The target is an Hpt domain-containing protein from Phenylobacterium.

Target sequence: MKMSSPGDAGRVDFGFLDRLAAGDRGLMREVLEIFLEEAEGWKARLGDGRGPEAADVIHTLKGSGRAVGAHALGDLCEDWEMGEFEEVDGILLELAQAEAEIRDWLAG

Starting binder sequence: DEDEDENEEELERLMELYRELLRELLRARKALRAGAKDKGSARNRRAVEDVREALDMVVDAIEELMQ

The two are predicted to dock like this:
């Protein structure tokens, strides 16, 4: 079975964000730039996920990711909050992928 | 069934609120950057956090309604 569908377009649902912004591409750019700027601080505060800020960072990352259409990132953060896993490597990988897509969108 | 019309109206209201809150977030972040060297940084940081929390709540409501 080949899953060659173009549905693997990415980790960020830009269509969802476009709908939220009512087609205002300037507003989309602003929110995506905010996400990229704040992601550096979130990663620093999260560290290996064992520090005292981890729960607060993951909660913020969940909401911020969902706000830009990073649904899978938000879901991973929620699963972490529910105790489904303790490591943050998967969350950080998903975040990095979302960041790459956002940078590509902003450059295009 | 006219339940779809009511949901769509609520979704439109929430999306408008999302945009208003996002613009407020942009203003709050500008204020934070402008005051980063000042003693007002904690107050400005709290303002950004308050708007972000409101924005998160609105996005949650939007996602629930769209399911």
């Amino acid at each position: 079975m080949k899953m060659s569908s173009p549905g693997d377009a990415g980790r960020v649902d830009f269509g969802f964000l476009d709908r939220l912004a009512a087609g205002d591409r300037g507003l989309m750019r602003e929110v995506l730039e905010i996400f990229l700027e704040e992601a550096e601080g979130w990663k620093a505060r999260l560290g290996d996920g064992r520090g005292p800020e981890a729960a607060d960072v993951i909660h913020t990352l969940k909401g911020s990711g969902r706000a830009v259409g990073a649904h899978a990132l938000g879901d991973l953060c929620e699963d972490w909050e529910m105790g489904e896993f303790e490591e943050v490597d998967g969350i950080l990988l998903e975040l990095a992928q979302a960041e790459a897509e956002i940078r590509d969108w902003l450059a295009g | 069934d006219e339940d779809e019309d009511e949901n769509e109206e609520e979704l439109e209201r929430l999306m408008e609120l999302y945009r208003e809150l996002l613009r407020e977030l942009l203003r709050a972040r500008k204020a934070l950057r402008a005051g980063a060297k000042d003693k007002g940084s904690a107050r400005n940081r709290r303002a950004v956090e308050d708007v972000r929390e409101a924005l998160d709540m609105v996005v949650d409501a939007i996602e629930e309604l769209m399911q």

All structures here are computer models, and every effect on binding is predicted from them rather than measured.

## Design 1: L26I

Problem: Binder L26, in the first helix, packs against target E30 and I34. What does isoleucine do in its place?

Solution: The predicted effect is strongly positive, and L26I enters the working design. I26 touches only E30, so the contacts do not explain the gain. Branching nearer the backbone may suit the space between the helices.

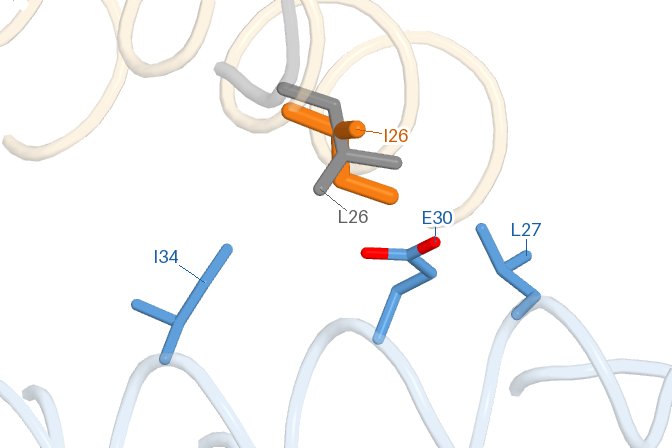
L26I near target L27, E30 and I34, with the old side chain gray, the new one orange and target residues blue. Here and below, any dashes link polar atoms that lie close in one sampled model; the text follows the consensus of the predictions, so the two can differ.

## Design 2: R52K

Problem: In the binder's second helix, R52 forms a salt bridge with target E38. Can lysine do the same job?

Solution: The predicted effect is negative, so R52 stays. K52 still pairs with E38, which leaves the drop without an evident cause in the contacts.

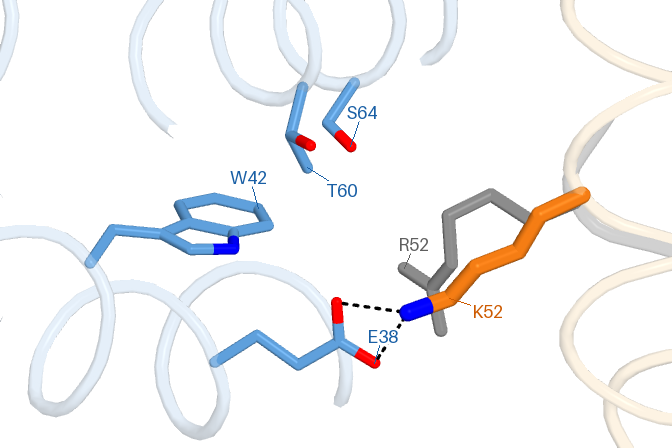
R52K beside target E38, W42, T60 and S64.

## Design 3: R19V

Problem: Binder R19, in the first helix, hydrogen-bonds to the backbone of target L20 and lies against L20, A21, A22 and L27. How does valine fare here?

Solution: The mutation has a strongly negative predicted effect and is dropped. The complex cannot be modelled with confidence. Valine is short and has no side-chain hydrogen-bond donor, so an anchor is probably lost.

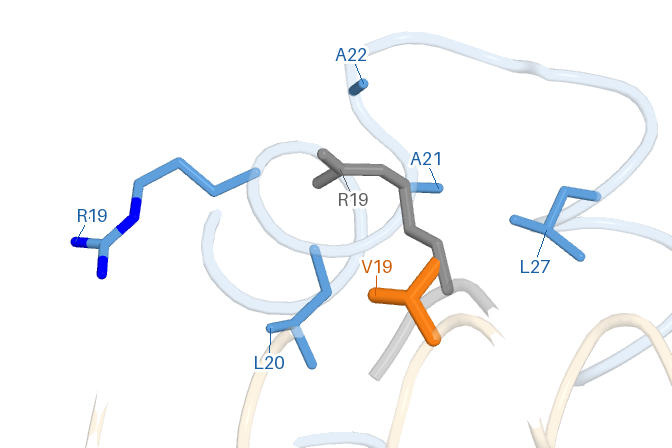
R19V with target R19, L20, A21, A22 and L27.

## Design 4: M15I

Problem: Binder M15, a turn earlier, rests on target R19 and L20. What happens with isoleucine?

Solution: Again the predicted effect is strongly negative, and M15 is retained. No reliable binding arrangement emerges, so any reason is tentative: flexible methionine may follow this surface better than a stiff, branched side chain.

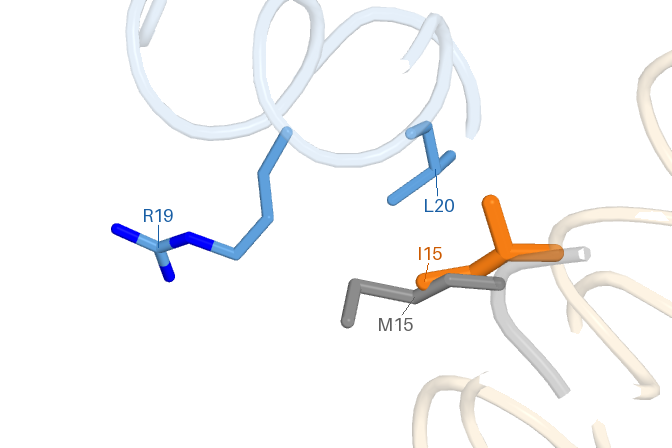
M15I next to target R19 and L20.

## Design 5: R29V

Problem: Binder R29, in the first helix, packs on target I34 and E38 and forms salt bridges with E37 and E38. What if it becomes valine?

Solution: R29 stays, because the predicted effect is strongly negative. V29 touches only I34. Binder K30 and R33 pair with target E30 and E38, and binder I26 reaches I34, but binder V59 loses target A67 and binder E63 loses target R66. The acidic patch seems to need a positive charge at this particular position.

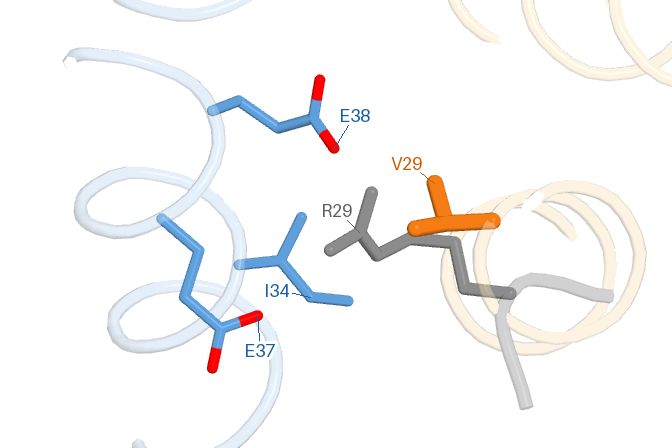
R29V facing target I34, E37 and E38.

## Design 6: L22A

Problem: Binder L22, midway along the first helix, packs against target L27 and V31. What follows from trimming it to alanine?

Solution: The predicted effect is positive, and the working design becomes L22A/L26I. The alanine only grazes L27 and V31, while binder I26 now meets target I34. Binder R19 stops packing on target L20, and binder E63 loses its salt bridge and packing with target R66. Less bulk may let the helix settle more comfortably, outweighing these losses.

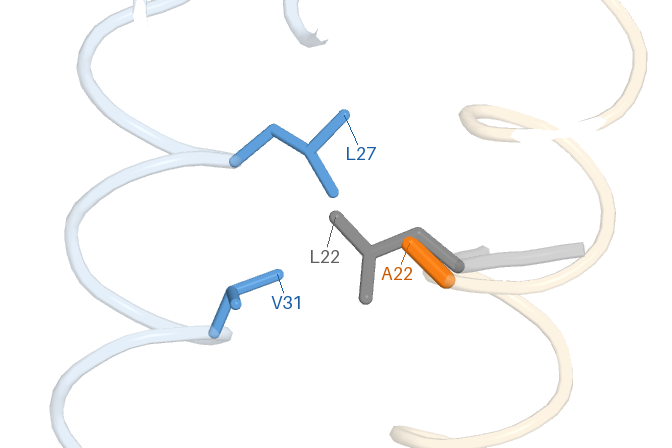
L22A opposite target L27 and V31.

## Design 7: R19V

Problem: Binder R19 still hydrogen-bonds to the target's L20 backbone and touches A21, A22 and L27. How does valine behave in the updated working design?

Solution: Its predicted effect is strongly negative, and arginine remains. V19 touches target A21 and L27 but lacks the hydrogen bond, probably the key loss. Binder R23 also leaves L27. New contacts elsewhere, including a salt bridge from binder D60 to target R66, do not compensate.

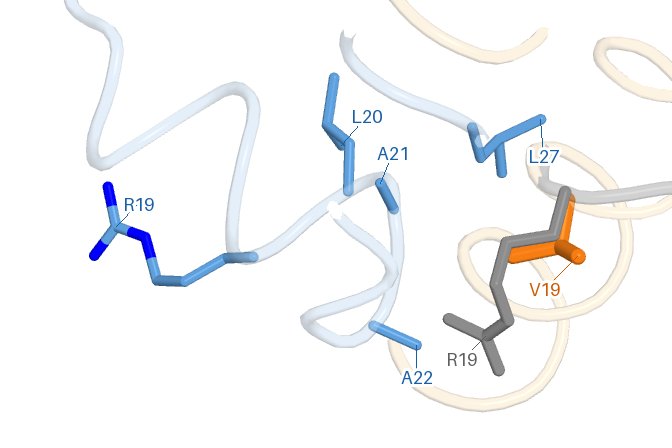
R19V among target R19, L20, A21, A22 and L27.

## Design 8: E63L

Problem: Binder E63, in the second helix, now only brushes target F16, R66 and H71. What does leucine do there?

Solution: The predicted effect is neutral, and E63 stays. L63 packs on F16, but this hydrophobic contact apparently adds little at the edge of the interface.

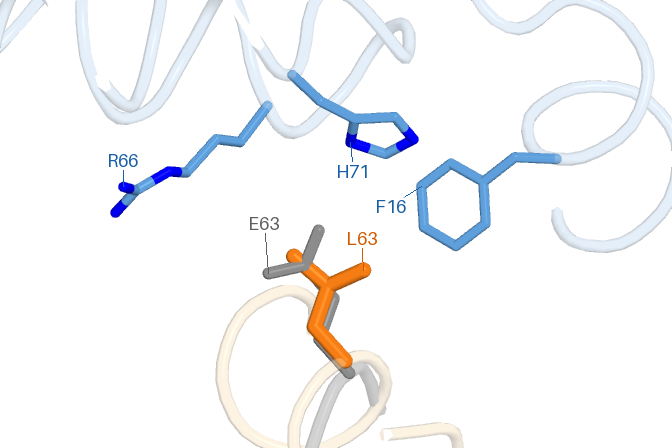
E63L near target F16, R66 and H71.

## Design 9: R52K

Problem: Binder R52 now pairs with target E38 and hydrogen-bonds to target S64. How does lysine compare in this setting?

Solution: This time the predicted effect is negligible, and the working design keeps R52. K52 preserves both interactions. Lysine can apparently serve here, although design 2 shows that the outcome depends on the surrounding sequence.

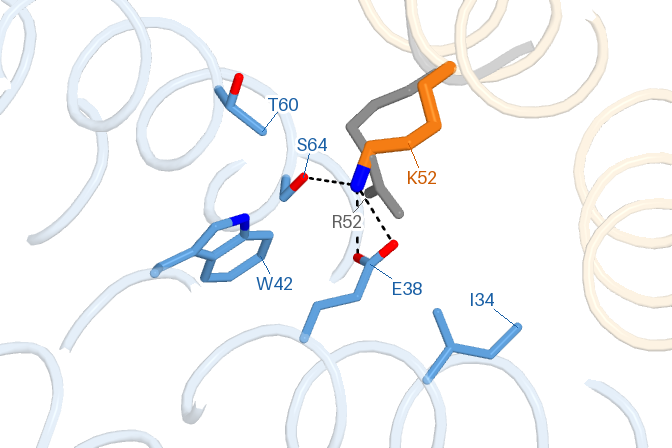
R52K with target I34, E38, W42, T60 and S64.

## Design 10: K30M

Problem: Binder K30, in the first helix, makes only glancing contact with target E30. Does switching to methionine matter?

Solution: With a neutral predicted effect, the mutation is not adopted. M30 has no lasting contact with the target, and the lysine's charge probably contributes little.

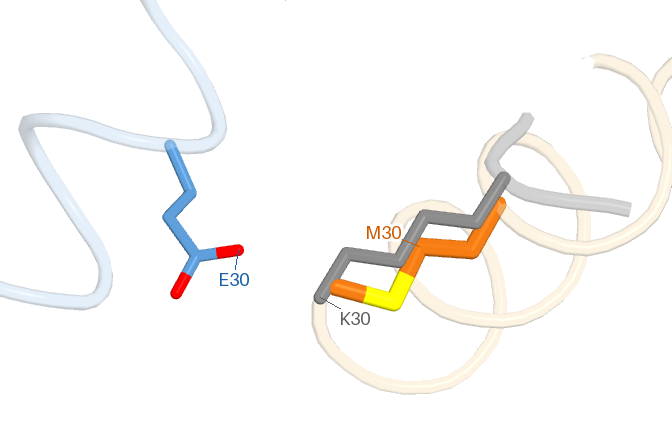
K30M near target E30.

## Design 11: V59W

Problem: Binder V59, in the second helix, sits against target R66 and A67. What does tryptophan do at this position?

Solution: The predicted effect is strongly negative, so valine stays. W59 touches target F16, R66 and H71 but not A67, and binder I62 loses target L20. The large ring probably fails to fit valine's space and disturbs neighboring packing.

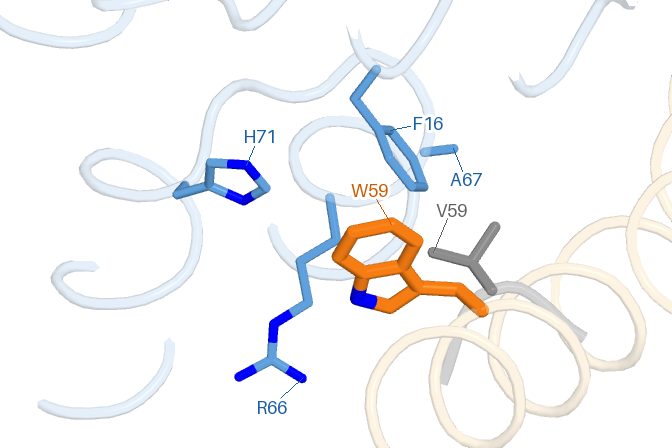
W59 replacing V59 among target F16, R66, A67 and H71.

## Design 12: V59N

Problem: Asparagine is close to valine in size, but polar. How does it fare in binder V59's place against target R66 and A67?

Solution: V59N is set aside for its strongly negative predicted effect. N59 touches only A67. Binder E63 regains target R66, but binder Y18 loses its hydrogen bond to the A67 backbone and binder D56 leaves target G63. A polar amide is probably costly in this closely packed spot.

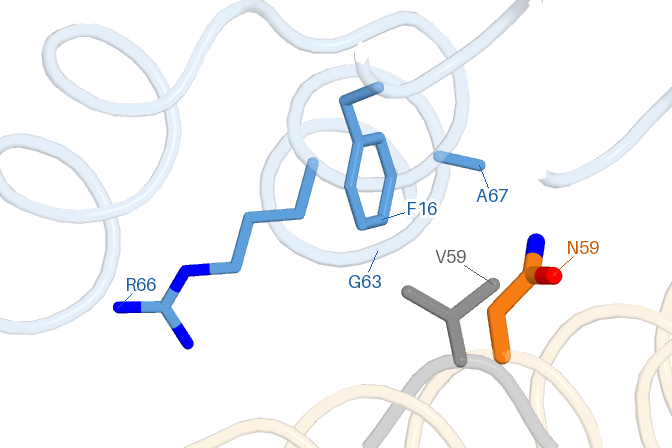
V59N beside target F16, G63, R66 and A67.

## Design 13: V59L

Problem: Leucine is nonpolar like binder V59, with an extra carbon. What happens when it takes over the site on target R66 and A67?

Solution: The predicted effect is negative, though less so than for tryptophan or asparagine, and V59 remains. L59 keeps A67 and trades R66 for target L20, while binder D56 again loses target G63. Together, these variants suggest that the site needs both compactness and hydrophobicity.

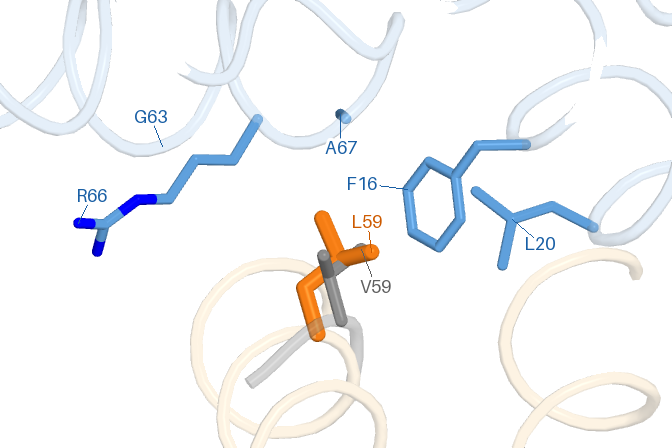
V59L with target F16, L20, G63, R66 and A67.

## Design 14: R19I

Problem: Isoleucine offers more nonpolar surface than valine. What does it do in place of binder R19, which bonds to the target's L20 backbone and touches A21, A22 and L27?

Solution: The predicted effect is strongly negative, and the working design is unchanged. Like valine, I19 touches only A21 and L27, and binder R23 loses L27. Hydrophobic packing seems unable to replace arginine's hydrogen bond.

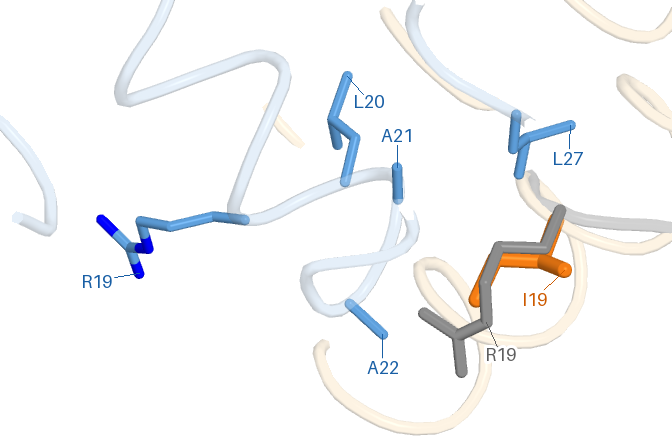
R19I against target R19, L20, A21, A22 and L27.

## Design 15: R19W

Problem: Tryptophan is large and can donate a hydrogen bond. Can it take binder R19's role at target L20, A21, A22 and L27?

Solution: Arginine stays, as the predicted effect is strongly negative. The model gives no trustworthy placement of the binder. A rigid ring may be unable to reach the target's backbone as flexible arginine does.

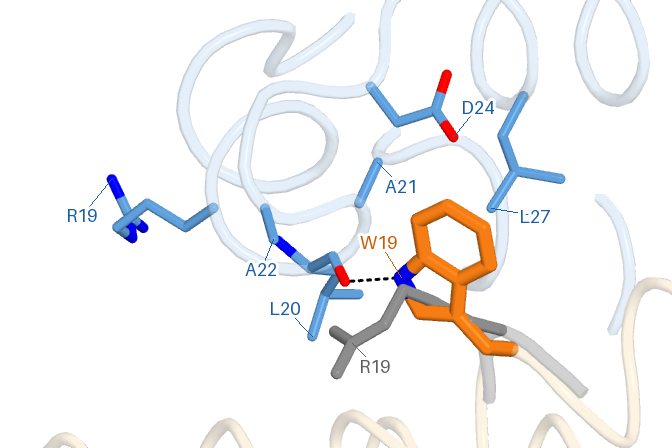
R19W near target R19, L20, A21, A22, D24 and L27.

## Design 16: R19N

Problem: Asparagine is a short hydrogen-bond donor. What happens when it replaces binder R19, with its bond to target L20 and its packing on A21, A22 and L27?

Solution: This mutation too has a strongly negative predicted effect and is discarded. N19 bonds to the backbone of target A21 instead and loses the packing. Binder A22 gains target L27, while binder I26 loses target I34. The position seems to require arginine's reach and donor group together.

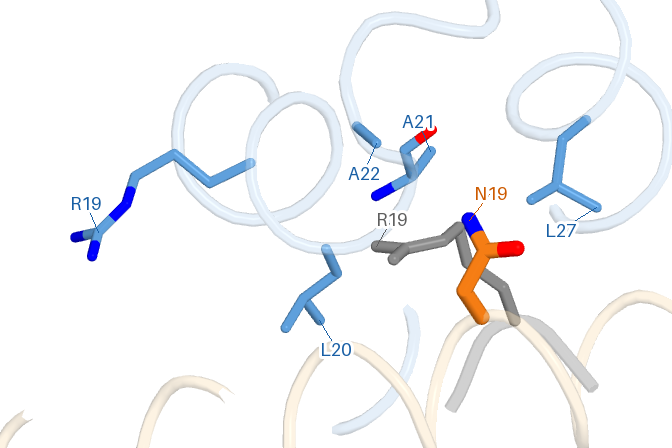
R19N alongside target R19, L20, A21, A22 and L27.

## Design 17: E63I

Problem: Binder E63 lies just within reach of target F16, R66 and H71. What difference does isoleucine make?

Solution: The predicted effect is essentially nil, so E63 is kept. I63 and binder V59 both pack on target F16, but V59 loses target R66, binder R23 loses target L27, and binder Y18 loses its bond to target A67. The gains and losses may cancel, and as with leucine, reaching F16 brings no net benefit.

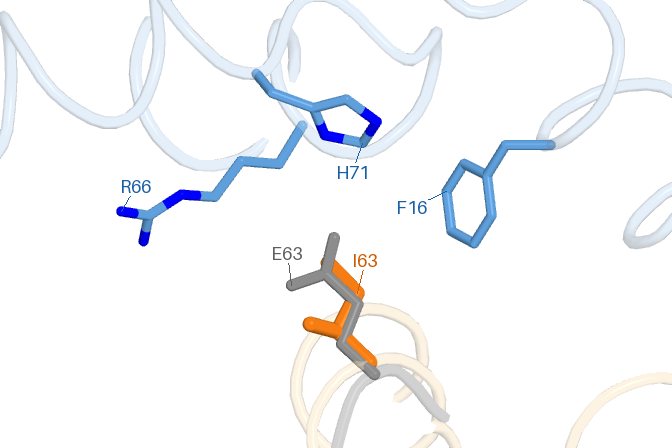
E63I next to target F16, R66 and H71.

## Design 18: L25A

Problem: Binder L25, in the first helix, packs against target I34. What does shortening it to alanine do?

Solution: The predicted effect is negative, and L25 is retained. A25 scarcely reaches I34, and binder R52 exchanges its hydrogen bond to target S64 for packing on T60. Leucine's bulk probably provides useful cover for the hydrophobic I34.

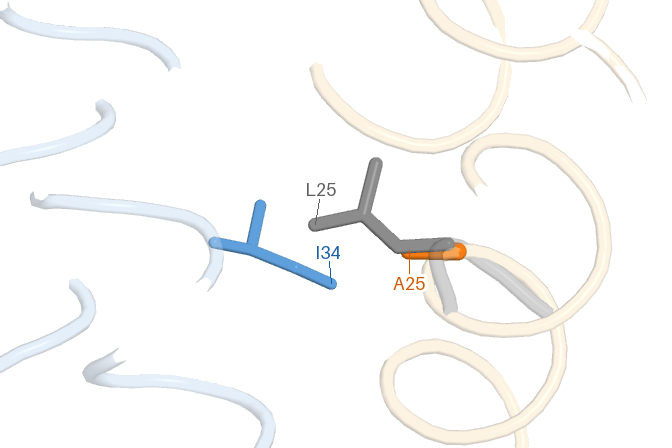
L25A opposite target I34.

## Design 19: S41A

Problem: Binder S41, in the second helix, has no persistent contact with the target. Does alanine change anything?

Solution: The predicted effect is neutral, and S41 stays. A41 makes no steady contact either, so the position probably lies outside the binding surface.

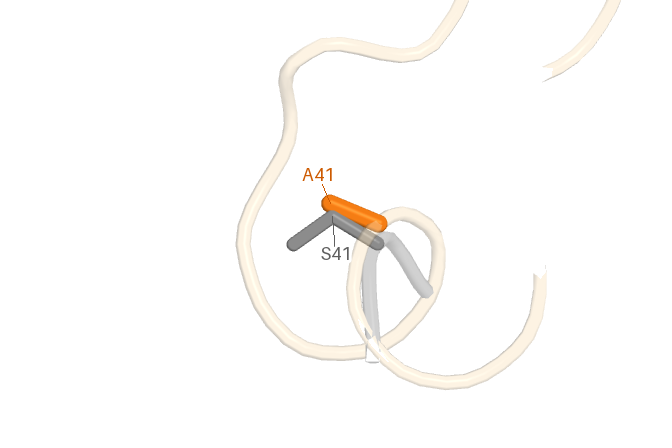
S41A, with no target residue close enough to be drawn.

## What the predictions favor

The best design overall is L22A/L26I. It is predicted to bind far better than the starting design, and its interface is modelled with confidence.

Final binder sequence: DEDEDENEEELERLMELYRELARELIRARKALRAGAKDKGSARNRRAVEDVREALDMVVDAIEELMQ

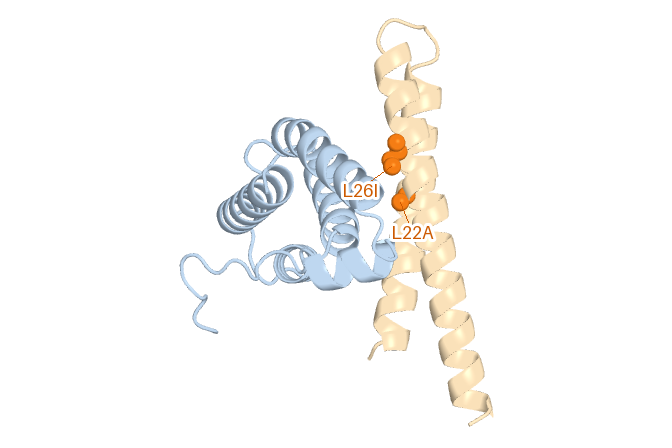
The final complex, with the target pale blue, the binder pale orange and the side chains that differ from the start as orange spheres.

On the binder's first helix, the predictions favor arginine at 19, to reach the target's L20 backbone and lie along A21, A22 and L27, and arginine at 29, to pair with target E37 and E38. They prefer methionine to isoleucine at 15. Size is best judged site by site: alanine at 22 opposite target L27 and V31, but leucine at 25 and isoleucine at 26 against target I34.

On the second helix, they favor compact, nonpolar valine at 59 against target R66 and A67. Arginine is the safer choice at 52, facing target E38 and S64. Binder Y18, I62 and M66 cover the hydrophobic patch at target F16 and L20 in the model, though no mutation tests them.

The predictions argue against replacing binder R19 or R29, shrinking L25, and putting a larger or polar side chain at 59. The mutations tried at binder positions 30, 41 and 63 offer no predicted gain, even where they add a contact.